Q: The target is a tRNA methyltransferase from Bacillales, possibly one domain of it. Every structure and outcome here is computed, not measured: each reported effect rests on the interface score that a structure prediction model gives.

Target sequence: MKIFENIINHKVSTITTEELLKYAKQFQISINQTQAKQIANYLRGKQVNIFQDSERSKIIKEIAKIAGPDTAREVNKLFMQFTK

Starting antibody, HC and LC variable domains, each numbered sequentially from its first residue: VH: QVQLVQSGAEVKKPGASVKVSCKASGYTSTPTLFHWVRQAPGQGLEWMGYILYPIDYVEYNQKFKDRVTMTRDTSTSTVYMELSSLRSEDTAVYYCARLFVLRQDKLYWGQGTLVTVSS VL: DVVMTQSPLSLPVTLGQPASISCRSSQSLLDDDGDYSLHWFQQRPGQSPRRLIYKASNRDSGVPDRFSGSGSGTDFTLKISRVEAEDVGVYYCSQFSLKGTTFGGGTKVEIK

The first design makes one substitution, LC D32E, in CDR-L1. Asp32 has no lasting contact with the target in the starting antibody, which is the parent here. How does Glu32 compare?

A: The design is level with the parent by the score, so the parent stays. Glu32 now rests on target Lys2, while HC Leu102 moves from target Thr83 and Lys84 to Phe4, and HC Gln104 leaves Met1. The longer acidic side chain probably suits a lysine, but these losses may cancel the benefit.

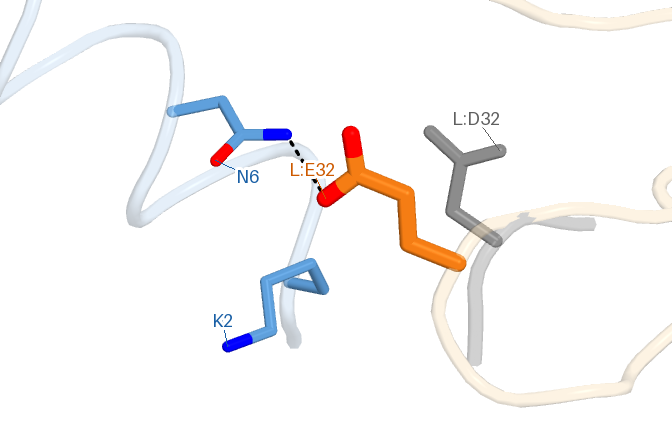
LC D32E beside target Lys2 and Asn6, with the old side chain in gray, the new one in orange and the target's residues in blue. Each close-up shows one of several predicted models, with close polar atoms joined by dashes; the text follows the consensus of the predictions, so the two can differ.

Q: Next comes HC Y57Q/LC L98M. HC Tyr57, in CDR-H2, lies against target Ile7; LC Leu98, in CDR-L3, sits against Ile3 and Ile7. What happens?

A: Nothing changes by the score, and the parent is kept. HC Gln57 stays on target Ile7 and adds a hydrogen bond to Lys11. LC Met98 covers Asn6 and Ile7. Meanwhile HC Asp56 loses its salt bridge with Lys22 and its hydrogen bond to Tyr23, so the new polar contact may only make up for lost ones.

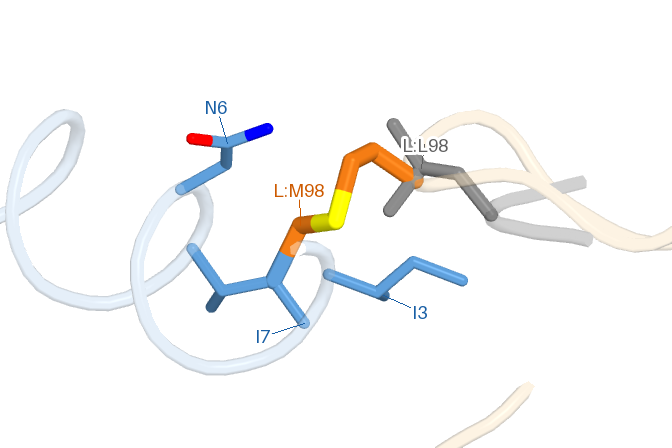
LC L98M beside target Ile3, Asn6 and Ile7.

Q: What about HC F100M/LC F96S? HC Phe100, in CDR-H3, has no lasting target contact, whereas LC Phe96, in CDR-L3, lies on target Phe4.

A: This design also ties with the parent, which remains in place. HC Met100 still finds no partner, and LC Ser96 loses the contact with target Phe4. Serine is too small and polar to replace an aromatic ring there, yet the score does not register the loss. The contacts don't say why.

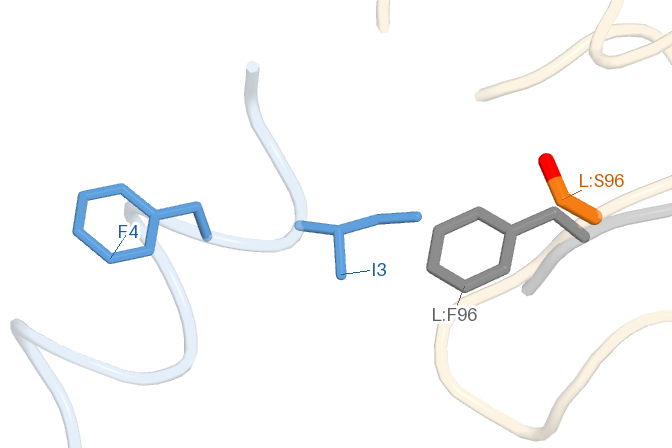
LC F96S beside target Ile3 and Phe4.

Q: The following design carries LC K99G alone. Lys99 is in CDR-L3 and makes no lasting contact with the target. Does glycine alter anything?

A: Not by the score; the parent carries on. Gly99 touches nothing either. Two neighbouring contacts disappear, HC Leu102 with target Thr83 and LC Leu98 with Ile7. A side chain that meets nothing probably has little to lose.

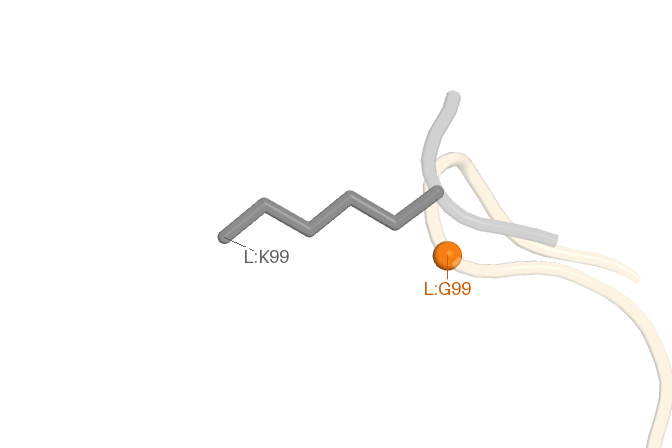
LC K99G, with no target residue close enough to be drawn.

Q: Now HC V101P/Q104E, both in CDR-H3. Val101 sits against target Phe4, and Gln104 against Met1. Where does this pair land?

A: It is superior by the score and becomes the parent. Pro101 keeps target Phe4 and adds Met1, while Glu104 has no lasting contact. Elsewhere HC Tyr50 gains Ile7, HC Ile55 gains Phe27 and HC Leu102 gains Phe4, though HC Leu52 lets go of Ile7. A compact, nonpolar proline probably suits the greasy Met1 and Phe4, but the two substitutions came together and neither can be credited alone.

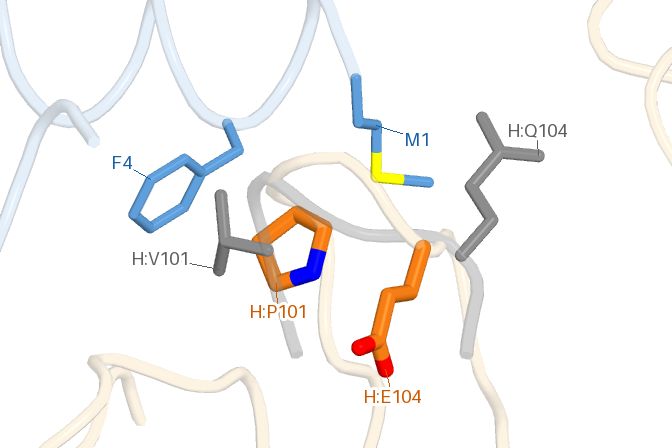
HC V101P/Q104E beside target Met1 and Phe4.

Q: On that new parent, the design is HC L99D/LC S97T. HC Leu99, in CDR-H3, rests on target Met1; LC Ser97, in CDR-L3, makes only a marginal contact with Ile3. How does it fare?

A: It is inferior by the score, so the parent is retained. HC Asp99 no longer reaches target Met1, and LC Thr97 is as marginal as the serine was. HC Asp56 also loses both its salt bridge with Lys22 and its hydrogen bond to Tyr23. A charged side chain is likely a poor match for the nonpolar Met1, though the pair was not tested apart.

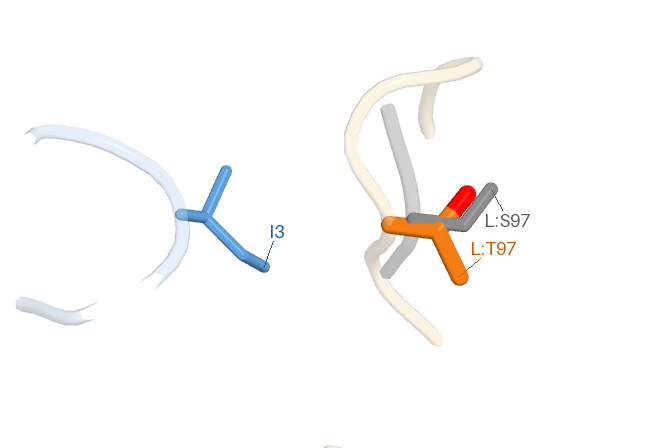
LC S97T beside target Ile3.

Q: HC D56G/LC D33Y removes two acidic side chains. HC Asp56, in CDR-H2, forms a salt bridge with target Lys22 and a hydrogen bond to Tyr23. LC Asp33, in CDR-L1, forms a salt bridge with Lys2. What is the verdict?

A: The score puts it on a par with the parent, which does not change. HC Gly56 merely grazes target Tyr23. LC Tyr33 stays against Lys2 and hydrogen-bonds to Asn6. Tyrosine's large, partly polar side chain may offset some of the lost charge pairing, but the pair hides what each change does.

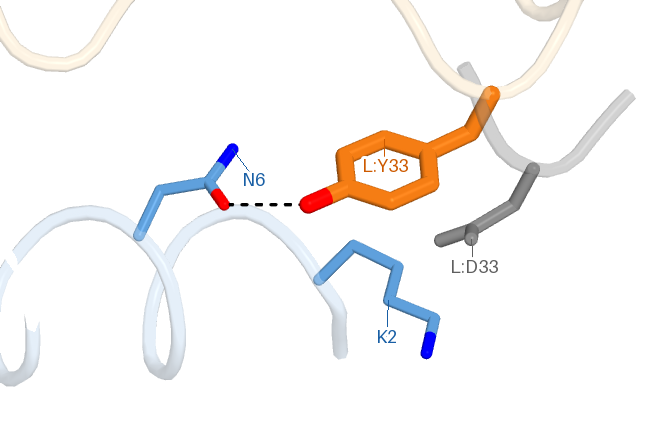
LC D33Y beside target Lys2 and Asn6.

Q: LC D32E returns, now joined by HC T32S in CDR-H1. Neither LC Asp32 nor HC Thr32 has a lasting target contact in the parent. Does the combination shift the score?

A: Yes, this design is superior and takes over as the parent. LC Glu32 rests on target Lys2 and hydrogen-bonds to Asn6, and HC Glu104 now meets Met1. HC Ser32 still touches nothing. Glutamate's extra length and negative charge plausibly suit Lys2, but D32E alone was level on the starting antibody, so the gain may depend on the partner or on the changed parent.

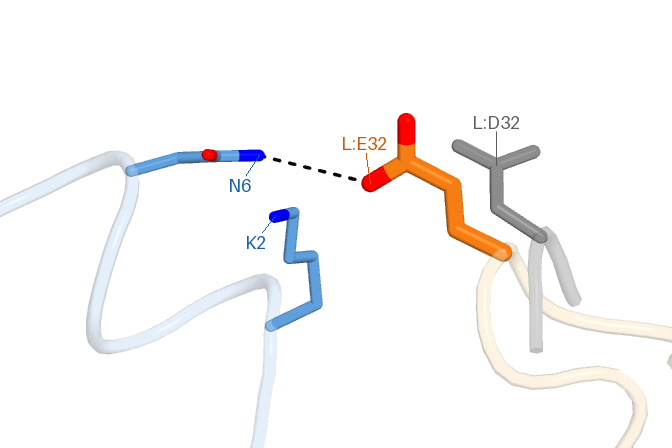
LC D32E beside target Lys2 and Asn6, with the old binder laid onto the new pose.

Q: LC L98M is also back, this time by itself. Leu98 lies against target Ile3 and Ile7. What does methionine do here?

A: It leaves the score where it was, and the parent stands. Met98 reaches target Met1, Ile3 and Phe4, while LC Phe96 loses Met1. One flexible, nonpolar side chain replaces another, which probably explains the even result.

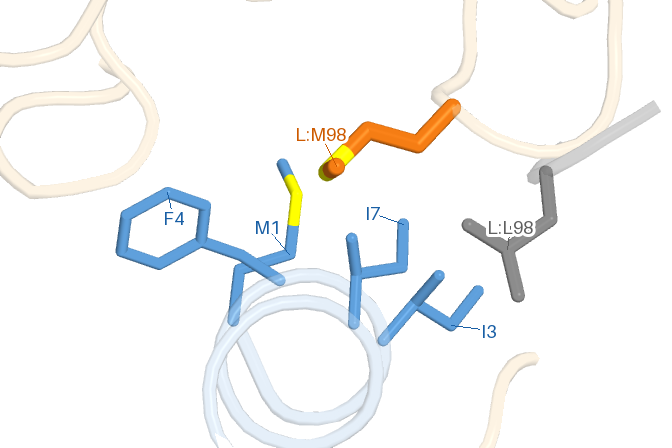
LC L98M beside target Met1, Ile3, Phe4 and Ile7, with the old binder laid onto the new pose.

Q: HC L52A trims a CDR-H2 side chain that rests on target Phe4. How much does that matter?

A: A great deal: the design is far inferior by the score, and the parent is kept. Ala52 has no lasting contact. Nearby, HC Pro54 loses its backbone hydrogen bond to target Gln26 and its contact with Phe82. Alanine is likely too small to fill the space leucine occupies against Phe4. As this is a single substitution, the effect belongs to it.

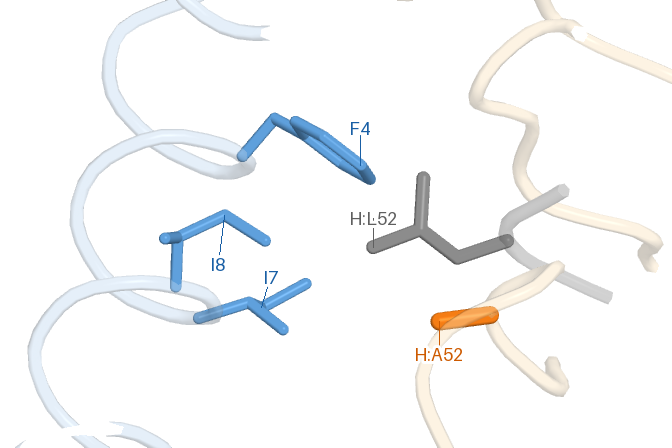
HC L52A beside target Phe4, Ile7 and Ile8.

Q: In CDR-H3, HC P101G/L102Y changes two neighbours. Pro101 lies against target Met1 and Phe4, and Leu102 against Phe4. What follows?

A: The design equals the parent by the score and does not replace it. Gly101 only skims target Met1 and Phe4, while Tyr102 turns up against Lys84. HC Leu33 gains Ile7 and HC Ile55 gains Phe27, so fresh nonpolar contacts may compensate for those lost at Phe4.

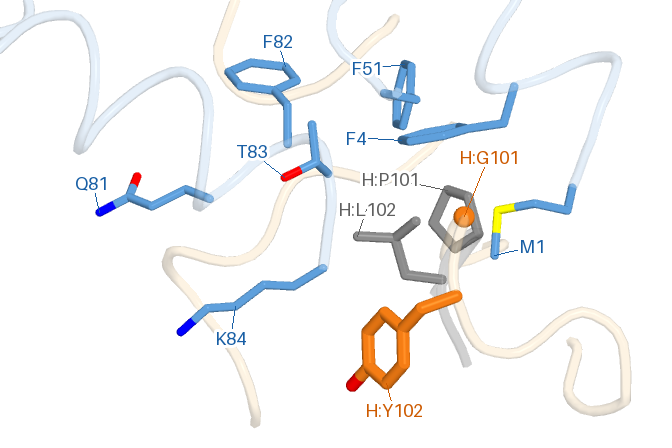
HC P101G/L102Y beside target Met1, Phe4, Phe51, Gln81, Phe82, Thr83 and Lys84.

Q: What if HC Leu102 is cut back to glycine, L102G, with Pro101 left alone? Leu102 still sits on target Phe4.

A: The score is unmoved, and so is the parent. Gly102 makes no lasting contact, but HC Leu33 picks up target Ile7, HC Ile55 picks up Phe27 and HC Tyr57 picks up Lys11. The leucine seems replaceable, perhaps because other side chains take up the contact.

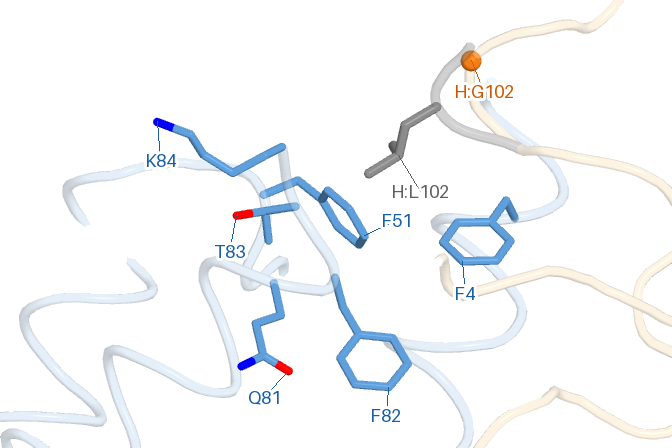
HC L102G beside target Phe4, Phe51, Gln81, Phe82, Thr83 and Lys84.

Q: HC S29L puts a larger, nonpolar side chain in CDR-H1, where Ser29 has only a glancing contact with target Gln81. Is it noticed?

A: Not by the score, which rates the design equal to the parent; no replacement is made. Leu29 does find target Phe27, a reasonable nonpolar match. The contacts don't show why this adds nothing.

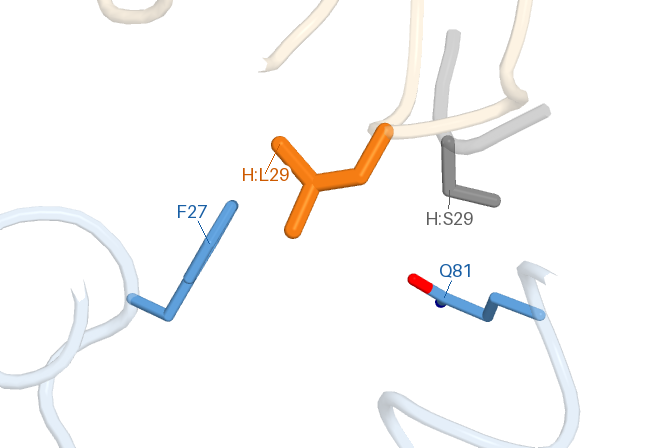
HC S29L beside target Phe27 and Gln81.

Q: HC I55G/LC L98V reduces two nonpolar side chains. HC Ile55, in CDR-H2, rests on target Tyr23 and Phe82; LC Leu98 rests on Ile3 and Ile7. What is the result?

A: The design is far inferior by the score, leaving the parent in place. The model no longer places the two proteins together with confidence, so no new contacts can be read. Glycine removes the whole nonpolar side chain at HC 55, which may be the heavier loss, but the pair does not separate the two effects.

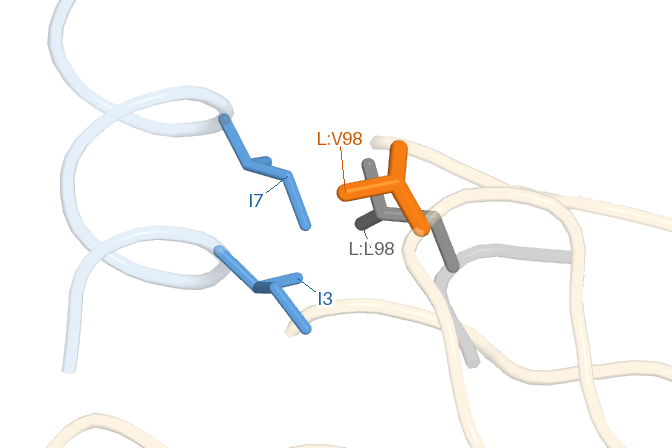
LC L98V beside target Ile3 and Ile7.

Q: LC K99G comes up again, on the current parent. Lys99 still has no lasting target contact. Any difference?

A: This time the design is superior by the score and becomes the parent. Gly99 itself touches nothing, and the one gain is HC Leu33 against target Met1. That hardly explains the result. Since the same substitution was level on the starting antibody, its value appears to depend on the rest of the binder.

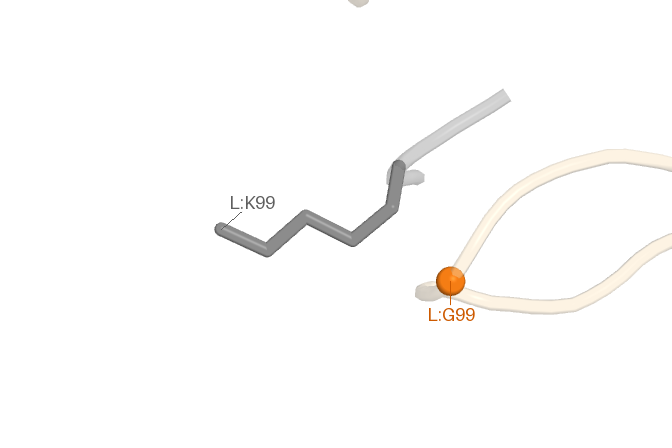
LC K99G, with no target residue close enough to be drawn.

Q: Next is HC L33M/P101V. Leu33, in CDR-H1, rests on target Met1, and Pro101 on Met1 and Phe4. Can similar nonpolar side chains stand in?

A: Not evenly: the design is inferior by the score, and the parent holds. Met33 and Val101 keep the same target partners, but HC Leu102 loses Thr83 and LC Phe96 loses Met1. The contacts at the changed positions don't account for the drop, which may come from those neighbours.

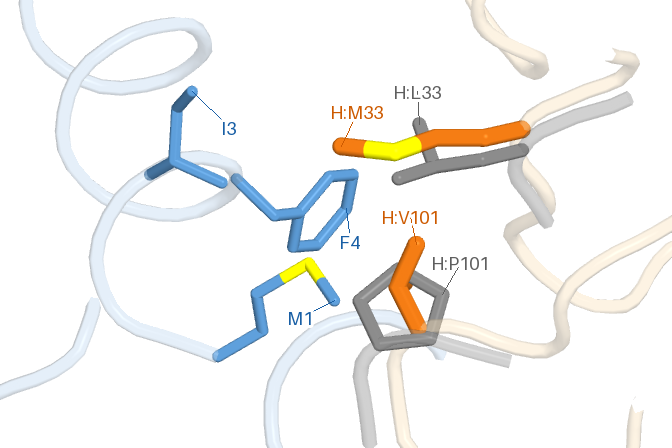
HC L33M/P101V beside target Met1, Ile3 and Phe4.

Q: HC S29R/P101I tests another pair. Ser29 grazes target Gln81, and Pro101 sits against Met1 and Phe4. How does it rank?

A: Far inferior by the score, so the parent survives. Arg29 has only slight contact with target Phe27, Leu78 and Gln81. Ile101 keeps Phe4 but drops Met1, and HC Leu33 drops Met1 too. Isoleucine's bulkier shape may fit less well than proline, though arginine could equally share the blame.

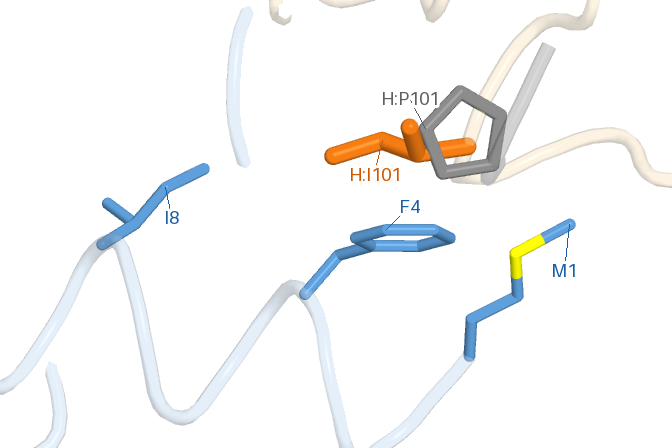
HC P101I beside target Met1, Phe4 and Ile8.

Q: The last design is HC D105E/LC L98D. HC Asp105, in CDR-H3, has no lasting target contact, while LC Leu98 lies against Ile3. What does the score say?

A: It is superior, and it becomes the parent. HC Glu105 just reaches target Met1, LC Asp98 keeps only a faint touch on Ile3, and HC Leu102 gains Lys84. Losing a nonpolar contact would not be expected to help, so the contacts leave this gain unexplained, and the pair cannot be split.

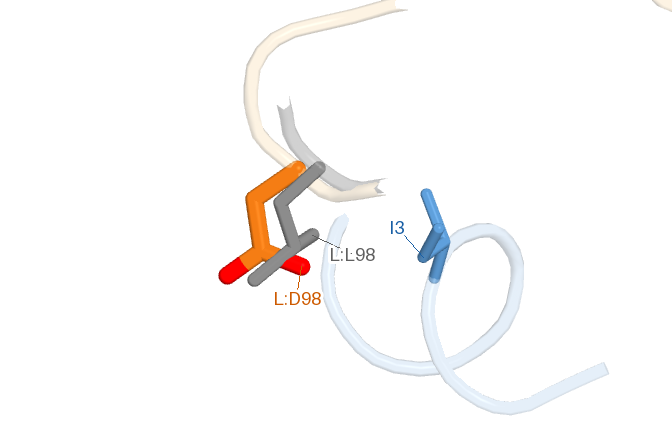
LC L98D beside target Ile3.

Q: Which design is best overall, and what has changed since the start?

A: The last one. It is far superior to the starting antibody by the score, and its modelled interface is confident. It carries HC T32S/V101P/Q104E/D105E and LC D32E/L98D/K99G.

Final antibody, HC and LC: VH: QVQLVQSGAEVKKPGASVKVSCKASGYTSTPSLFHWVRQAPGQGLEWMGYILYPIDYVEYNQKFKDRVTMTRDTSTSTVYMELSSLRSEDTAVYYCARLFPLREEKLYWGQGTLVTVSS VL: DVVMTQSPLSLPVTLGQPASISCRSSQSLLDEDGDYSLHWFQQRPGQSPRRLIYKASNRDSGVPDRFSGSGSGTDFTLKISRVEAEDVGVYYCSQFSDGGTTFGGGTKVEIK

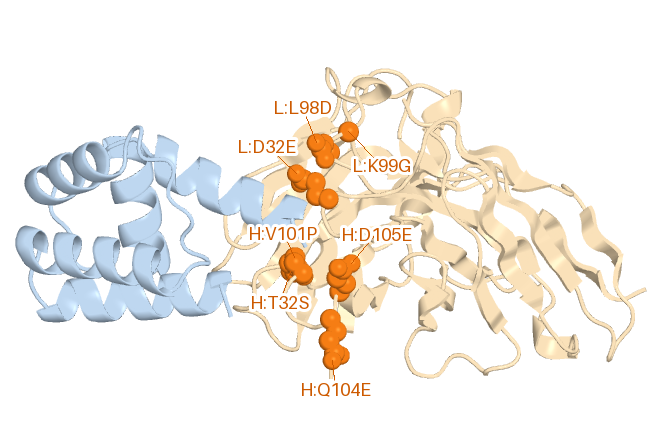
The whole final complex, with the target in pale blue, the binder in pale orange and the side chains that differ from the start as orange spheres.

Q: What does this target want from a binder?

A: The predictions favor a nonpolar core flanked by acidic side chains. HC Leu52 is the clearest requirement: it meets target Phe4 and Ile7, and alanine there costs a lot. HC 101 favors proline against Met1 and Phe4; valine and isoleucine fare worse, though always with a partner change, and glycine is level in a pair. HC Ile55, against Tyr23 and Phe82, is probably worth keeping nonpolar, as is HC Leu99 on Met1, but both lessons come from paired changes.

Around that core, glutamate at LC 32 suits target Lys2, and HC Asp56 pairs with Lys22, although a design without Asp56 holds level. Some positions are forgiving: HC 102 accepts glycine, and LC 98 accepts methionine and, in a pair, aspartate. Glycine at LC 99 helps only in the later parent.

What to avoid, by these predictions, is shrinking HC Leu52, and probably also stripping HC Ile55 or placing a charge at HC 99.